The target was a lipoprotein, or possibly one domain of it, and the binder was a 76-residue minibinder with three helices.

Target sequence: MRIFLLILFISLASGCSTKYTNQSVTGKAFPAVTGQTLEENMVNIPADFNKEFTLLLVGYKQNSQFDIDRWLIGLDMTETKVDVYELPTIQGLFPKMFSTFIDNGMRAGIPKPLWKGVITIYEDGDKVQAFTGNESPNNARVLLLDKNGIIVYFYDEGFSVTALNELRDKLTTSN

Starting binder sequence: MTRREALLLRFQAIMRRFEGDLEAQYEQFRRYMATVREVARDDLPSGEAADEAVRALIRDLLGEPAYRAIKARFLN

A model of the two together, with the target as the first chain:
Amino acid sequence: MRIFLLILFISLASGCSTKYTNQSVTGKAFPAVTGQTLEENMVNIPADFNKEFTLLLVGYKQNSQFDIDRWLIGLDMTETKVDVYELPTIQGLFPKMFSTFIDNGMRAGIPKPLWKGVITIYEDGDKVQAFTGNESPNNARVLLLDKNGIIVYFYDEGFSVTALNELRDKLTTSN
Amino acid sequence: MTRREALLLRFQAIMRRFEGDLEAQYEQFRRYMATVREVARDDLPSGEAADEAVRALIRDLLGEPAYRAIKARFLN
Repeated sequence: MRIFLLILFISLASGCSTKYTNQSVTGKAFPAVTGQTLEENMVNIPADFNKEFTLLLVGYKQNSQFDIDRWLIGLDMTETKVDVYELPTIQGLFPKMFSTFIDNGMRAGIPKPLWKGVITIYEDGDKVQAFTGNESPNNARVLLLDKNGIIVYFYDEGFSVTALNELRDKLTTSN
Repeated sequence: MTRREALLLRFQAIMRRFEGDLEAQYEQFRRYMATVREVARDDLPSGEAADEAVRALIRDLLGEPAYRAIKARFLN
């Protein structure tokens, strides 16, 4: 029930649902945005990432979590080594009075040791959605960033082993 | 913490969230299993060994009684 309420609540709280045309962003810089971890730590993306590679799994709907879970399973089974962050991304204007409800819902569903790997994008959500597009919003936007925040791999068509292997190839050839 | 350990924690939390709702637990289990089998078949050519390893992992996550209840009700 809590996840269902979060989906409904986020949809209602986002106000107007703006559609953005999907586009590939390979070769572009990830836009400068601010998010917050479930530990309530502020993160400036991409500026605060300093690893050789960082993988972002961006979700525009709560059901995007099903696609994100498929990516996480695939990365585990292939022993793919990369820092991964999940980015739940809020659409539209977000009334601050609902932030505690959203955060508490996510904390109840996500084990505490995993909270630092979940970065919610609140105020900058439309900036991210305009950047990638938000058609087929249940498909995760999968972005591999280099140390300069440049996107060296982008995928938005729903998990597949082929897409996973293409990501893995980038991790070995983009050094 | 390893990625495997993080996934196990995540899956355990999902099962606890749906405690008492065996159909919801089975749906989550089914989705997990489908992805594991997809990766195993395309990236690891021996599907039978991968399936047995995945079943053992799921049994460890759920515990034997819950795994047997799901298997008896929803698996062939």

The site centred on a largely helical stretch of the target from Gln65 to Glu79, flanked by Glu86, the segment from Ala108 to Leu114, and a patch around Phe159 and Val161. All structures and binding effects described here were computed, not measured. Each trial mutated the best binder so far, called the reference, which was initially the starting design.

## Trial 1: position 3

Arginine 3 to methionine replaced a residue in the binder's first helix that touched target Leu75 and Asp76 and hydrogen-bonded to the backbone of Thr80 and Val82. Computed binding was essentially unchanged, and the reference stayed. Methionine lay against target Leu72 and Asp76, so its nonpolar contact may have offset the lost hydrogen bonds.

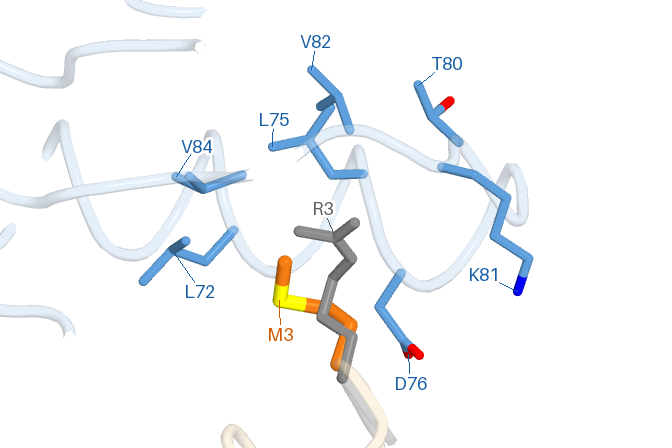
Arginine 3 to methionine near target Leu72, Leu75 and Asp76, with the old side chain gray, the new one orange and target residues blue. In every panel, a dashed line is a polar contact in that particular model; a bond that most other predictions lack is treated as absent in the text.

## Trial 2: position 39

Valine 39 to glutamate put a charge in the second helix, where valine rested on target Met77 and Phe159. Predicted affinity fell sharply, and the mutation was dropped. No reliable binding arrangement emerged, probably because burying a carboxylate against nonpolar side chains is costly.

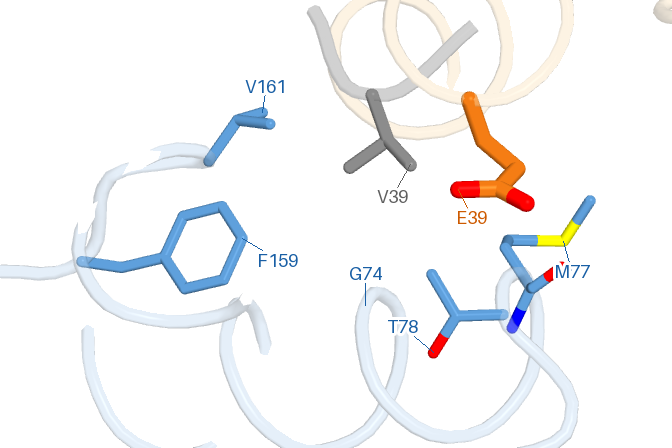
Valine 39 to glutamate near target Met77, Phe159 and Val161.

## Trial 3: positions 6, 13 and 54

This trial combined alanine 6 to arginine, alanine 13 to arginine and valine 54 to isoleucine. In the first helix, Ala6 grazed target Leu114 and Ala13 touched Pro111; Val54, in the third, had no stable target contact. The predicted effect was strongly positive, and this design became the reference.

The binder shifted on the target. Arg6 formed a salt bridge with target Asp76, while Arg13 paired with Glu86, hydrogen-bonded to Gln65 and lay along Ile110 and Pro111. Binder Ile54 stayed out of contact, and Arg3 now reached target Met77 and Glu79. The new charge pairs plausibly contributed, but the three mutations were not tested singly.

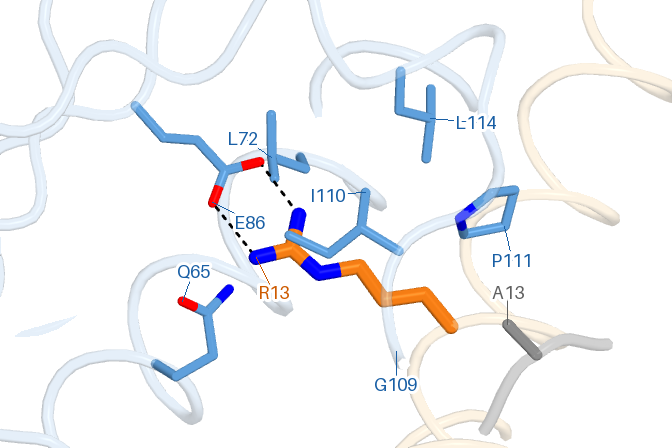
Alanine 13 to arginine near target Gln65, Glu86, Ile110 and Pro111.

## Trial 4: position 39

Valine 39 to histidine again altered the side chain facing target Met77 and Phe159. The variant scored far below the reference and was discarded. Histidine touched target Thr78, Val161 and Leu164 instead. Together with the glutamate result, this suggested that the spot favors a compact nonpolar residue over a larger polar one.

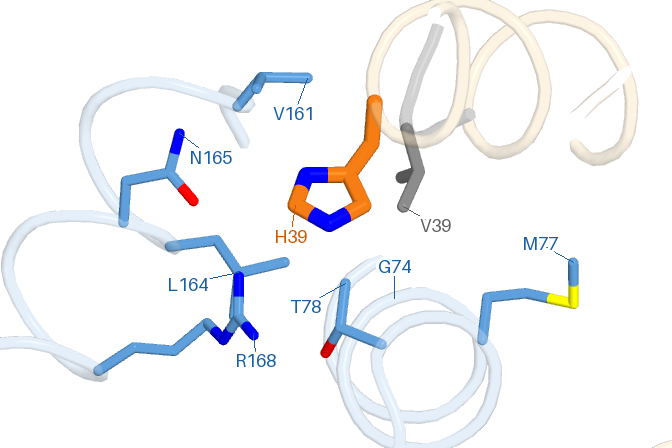
Valine 39 to histidine near target Met77, Thr78, Val161 and Leu164.

## Trial 5: position 10

Arginine 10 to tryptophan replaced a first-helix residue that leaned on target Leu72 and formed a salt bridge with Asp76. Computed binding went down steeply, so arginine stayed. Tryptophan touched target Leu72, Ile73 and Leu114 and hydrogen-bonded to Asp76. Broader nonpolar contact apparently could not replace a positive charge beside this acidic residue.

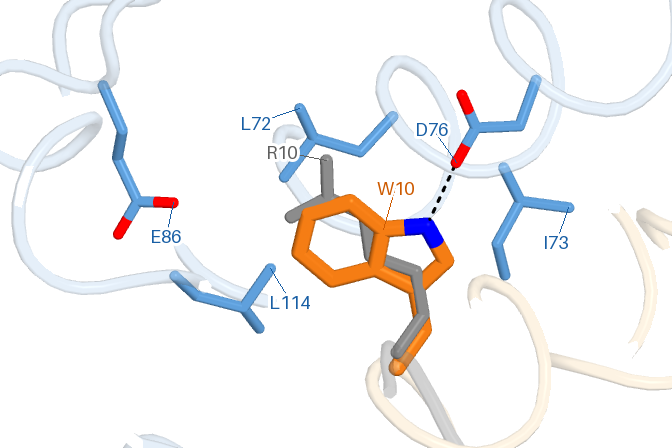
Arginine 10 to tryptophan near target Leu72, Ile73, Asp76 and Leu114.

## Trial 6: position 6

Arginine 6 to tyrosine changed the other binder residue forming a salt bridge with target Asp76. The mutation was expected to hurt substantially and was not kept. Tyrosine met target Leu72 and Leu114 and hydrogen-bonded to Glu86, while binder Arg10 switched to target Asp69 and Glu86. Asp76 thus lost both salt bridges, a likely cause of the decline.

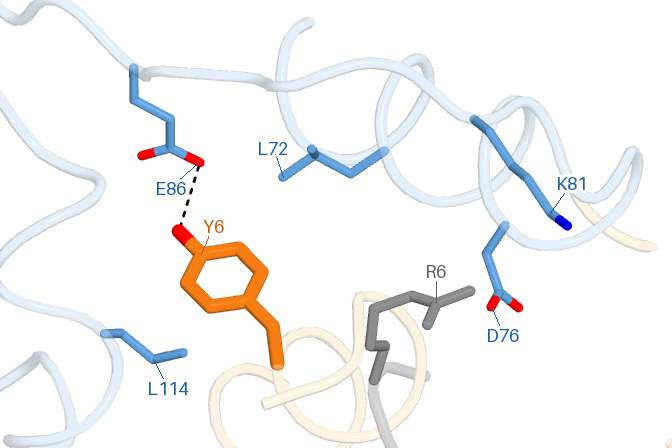
Arginine 6 to tyrosine near target Leu72, Asp76, Glu86 and Leu114.

## Trial 7: position 1

Methionine 1 to tyrosine altered the binder's N-terminal loop residue, which only brushed target Pro113. The predicted effect was neutral, leaving the reference in place. The ring settled against Pro113, but contact from a presumably flexible chain end seemed to add little.

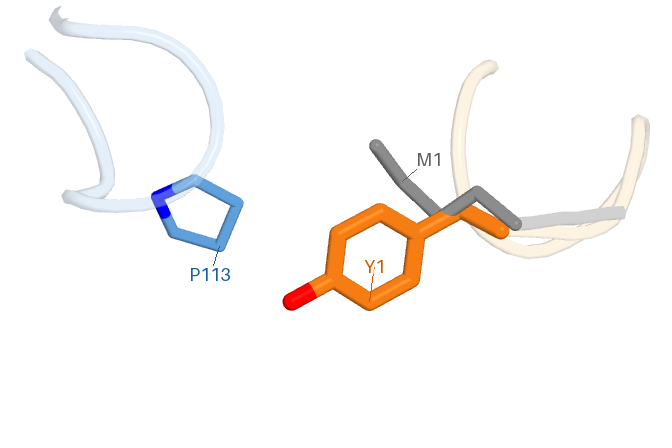
Methionine 1 to tyrosine beside target Pro113.

## Trial 8: positions 3, 9 and 13

Arginine 3 to glycine, leucine 9 to lysine and arginine 13 to tryptophan were made together in the first helix. Arg3 had touched target Asp76, Met77 and Glu79; Leu9 had covered Pro111, Pro113 and Leu114; and Arg13 had engaged Gln65, Glu86, Ile110 and Pro111. Predicted affinity fell far below that of the reference, which was retained. The binder could not be placed with confidence. Glycine's poor helix propensity, a charge on a nonpolar patch and the loss of a salt bridge could each have contributed.

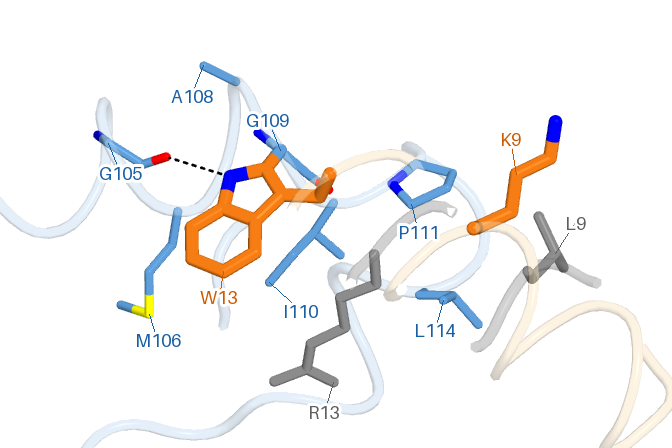
Arginine 13 to tryptophan and leucine 9 to lysine near target Ile110, Pro111 and Leu114.

## Trial 9: positions 9, 13 and 38

The next set was leucine 9 to arginine, arginine 13 to tryptophan and glutamate 38 to glutamine. Leu9 and Arg13 had the contacts just described, and Glu38, in the second helix, paired with target Arg70 and touched Val161. The predicted effect was strongly negative, and none of the three was adopted. Again no dependable complex was obtained. This trial and the previous one both put a charge at position 9 and tryptophan at 13, but neither separated those effects.

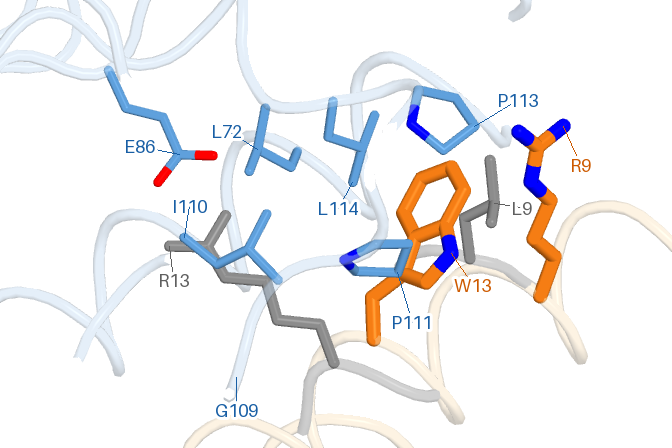
Arginine 13 to tryptophan and leucine 9 to arginine near target Glu86, Pro111, Pro113 and Leu114.

## Trial 10: position 10

Arginine 10 to valine shortened the side chain that reached target Leu72 and Asp76. The design scored below the reference and was set aside. The binder moved, leaving valine against target Asp69, while binder Arg3 gained a salt bridge to Asp76 but lost its hydrogen bond to the Met77 backbone. As with tryptophan, removing the charge at position 10 was the probable cost.

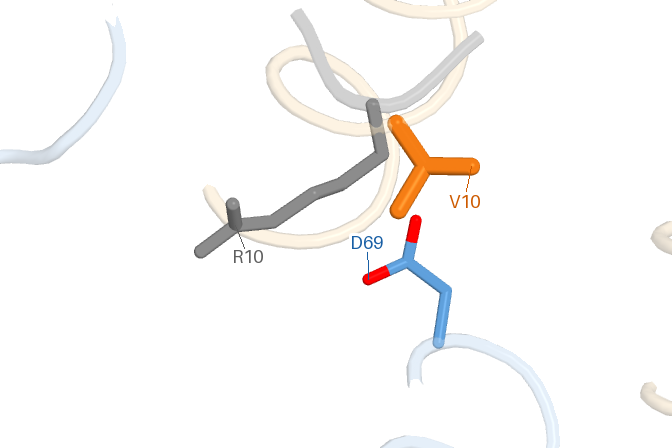
Arginine 10 to valine beside target Asp69, with the old binder overlaid on the new pose.

## Trial 11: position 23

Glutamate 23 to aspartate shortened a second-helix residue that had no lasting contact with the target. Predicted affinity rose, and the variant became the reference. Aspartate also stayed clear of the target, so the contacts did not explain the gain.

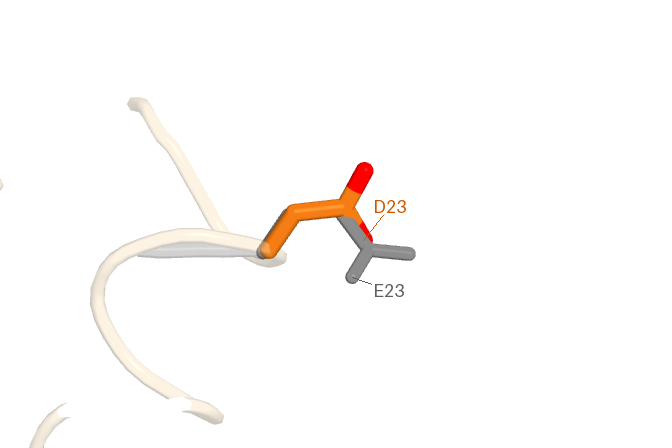
Glutamate 23 to aspartate, with no target residue close enough to be drawn.

## Trial 12: position 31

Arginine 31 to proline changed a second-helix residue in marginal contact with target Phe66. Computed binding went down markedly, and the reference stood. Proline made no stable target contact; binder Gln28 lost target Phe66, Thr35 lost Ile73, and Glu38 lost its salt bridge to Arg70. Proline lacks a backbone amide hydrogen and probably distorted the helix carrying these residues.

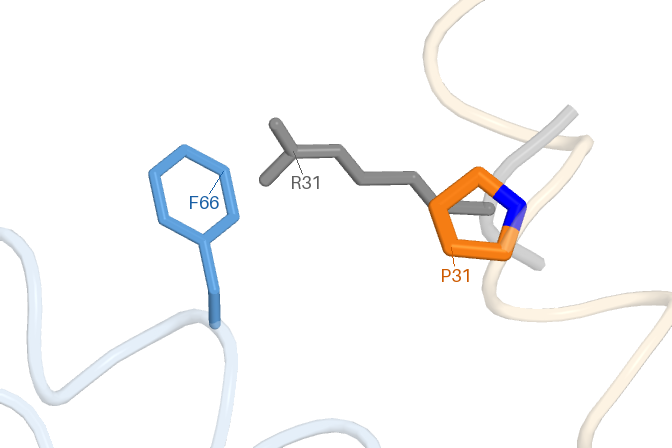
Arginine 31 to proline beside target Phe66.

## Trial 13: position 36

Valine 36 to methionine lengthened a second-helix side chain resting against target Met77. This was expected to hurt, and valine was kept. Methionine touched the same residue, so the contacts offered no clear explanation, although a longer, more flexible chain can cost more to immobilize.

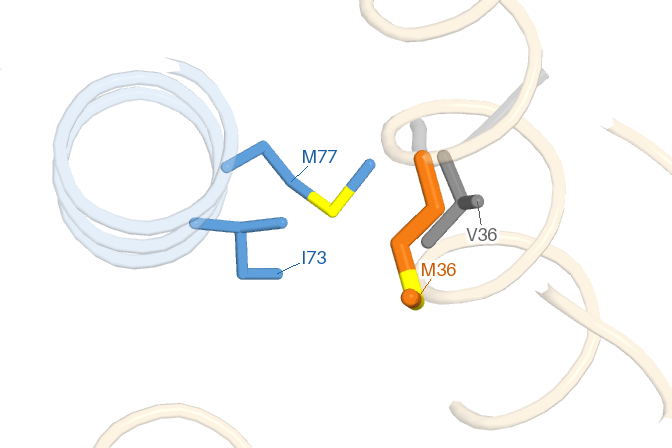
Valine 36 to methionine near target Ile73 and Met77.

## Trial 14: position 13

Arginine 13 to asparagine was a single mutation of the binder residue linking target Gln65, Glu86, Ile110 and Pro111. Predicted affinity fell, so the reference was unchanged. Asparagine touched only target Pro111 and Leu114, and binder Arg16 traded contacts with Gly109 and Pro111 for a hydrogen bond to the Ala108 backbone. Arginine's reach and charge therefore appeared useful for engaging target Gln65 and Glu86.

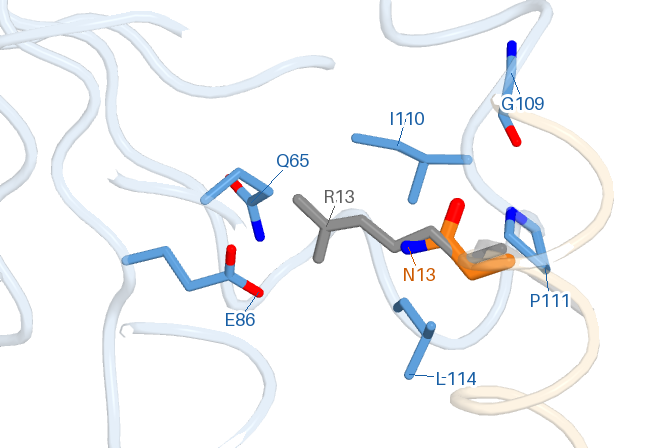
Arginine 13 to asparagine near target Gln65, Glu86, Pro111 and Leu114.

## Trial 15: position 35

Threonine 35 to isoleucine replaced a second-helix residue that touched target Arg70 and Ile73 and hydrogen-bonded to Arg70. The variant scored well below the reference and was rejected. Isoleucine still touched both but could not form the hydrogen bond, and it reached target Phe159, which binder Val39 no longer contacted. The missing hydroxyl, crowding of Val39, or both may have been responsible.

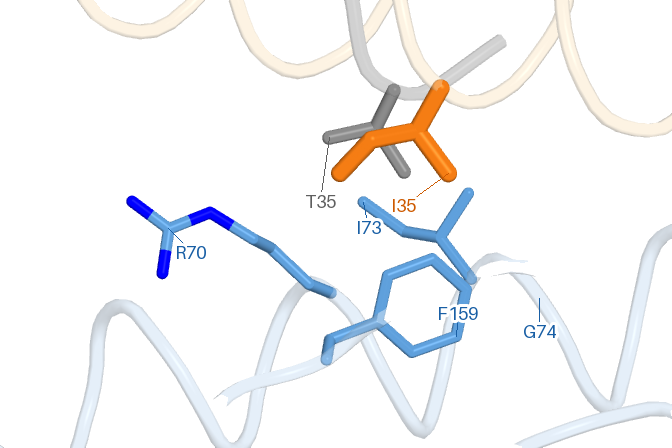
Threonine 35 to isoleucine near target Arg70, Ile73 and Phe159.

## Trial 16: position 7

Leucine 7 to phenylalanine enlarged a first-helix residue nestled against target Ile73, Asp76 and Met77. The predicted effect was negative and large, and leucine remained. The ring kept target Asp76 and Met77 but lost Ile73, suggesting that a flat aromatic group fitted this surface less well than a branched one.

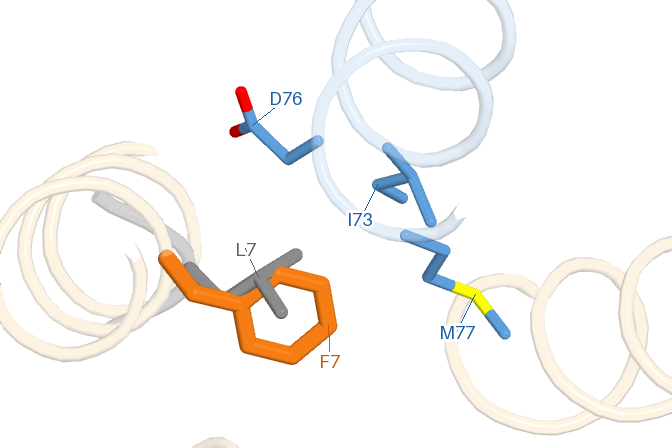
Leucine 7 to phenylalanine near target Ile73, Asp76 and Met77.

## Trial 17: positions 10, 13 and 28

Arginine 10 to methionine and arginine 13 to isoleucine were combined with glutamine 28 to methionine. The arginines had paired with target Asp76 and Glu86, respectively, and Gln28, in the second helix, had touched Phe66. Computed binding dropped sharply, and the set was discarded. No trustworthy bound structure resulted. This was consistent with the earlier single replacements of each arginine, though the part played by Met28 remained unknown.

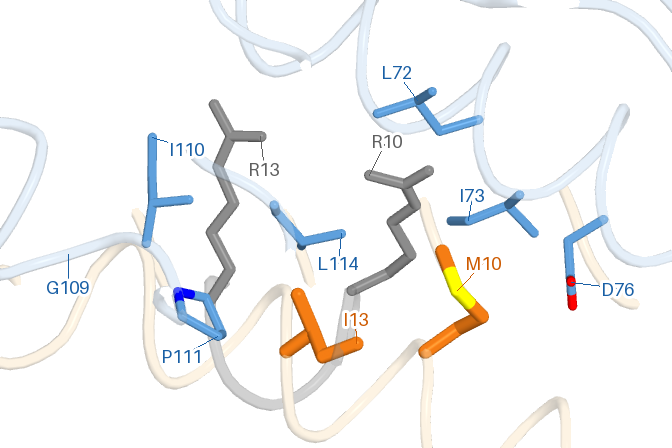
Arginine 13 to isoleucine and arginine 10 to methionine near target Leu72, Asp76, Ile110 and Pro111.

## Trial 18: position 53

Alanine 53 to phenylalanine enlarged a third-helix residue with no consistent target contact. The mutation was expected to help, and the design became the reference. The ring reached target Met77, which binder Leu61 no longer touched. Binder Arg10, Val39 and Asp42 also gained contacts with target Ile73, Gly74 and Val161, respectively. Fuller nonpolar enclosure of Met77 was a plausible reason for the gain.

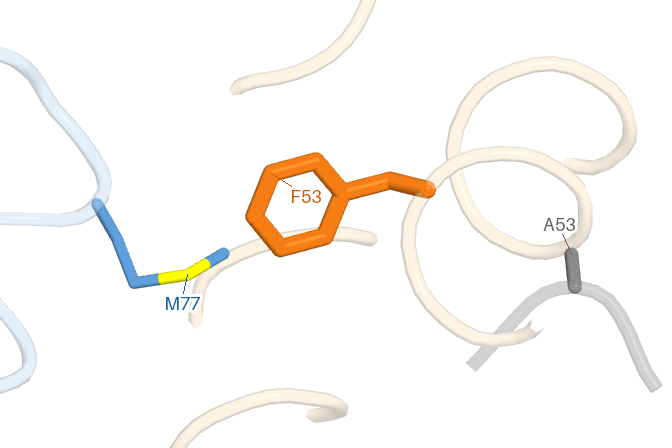
Alanine 53 to phenylalanine beside target Met77, with the old binder overlaid on the new pose.

## The final design and the target's preferences

The best design overall came from trial 18. It carried Arg6, Arg13, Asp23, Phe53 and Ile54, scored far above the starting binder in predicted binding, and had a confidently modelled interface.

Final binder sequence: MTRRERLLLRFQRIMRRFEGDLDAQYEQFRRYMATVREVARDDLPSGEAADEFIRALIRDLLGEPAYRAIKARFLN

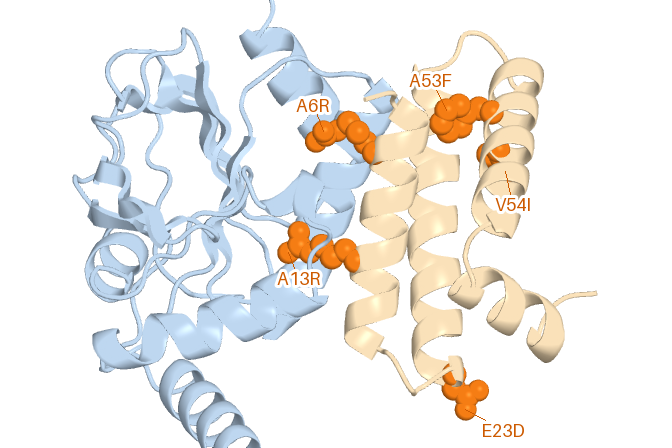
The final complex, with the target pale blue, the binder pale orange and side chains that differ from the start as orange spheres.

The predictions favored long, positively charged side chains along the binder's first helix: Arg6 and Arg10 for target Asp76, and Arg13 for Glu86 and Gln65. Each scored above the neutral replacements tried singly, even aromatic ones that touched more residues. Binder position 1 tolerated tyrosine and position 3 tolerated methionine, although both were tested only in earlier references.

Around target Ile73, Met77 and Phe159, the predictions favored closely fitting nonpolar residues: Leu7, Val36 and Val39, with Phe53 reaching in from the third helix. The small, polar Thr35 was preferred beside target Arg70. Binder Leu9 covered target Pro111, Pro113 and Leu114, but was never mutated alone, and Asp23 was favored without any direct contact.

On this evidence, a binder should avoid losing the charge at positions 6, 10 or 13, adding bulk at 7, 35 or 36, placing a polar or charged group at 39, or interrupting the second helix with proline.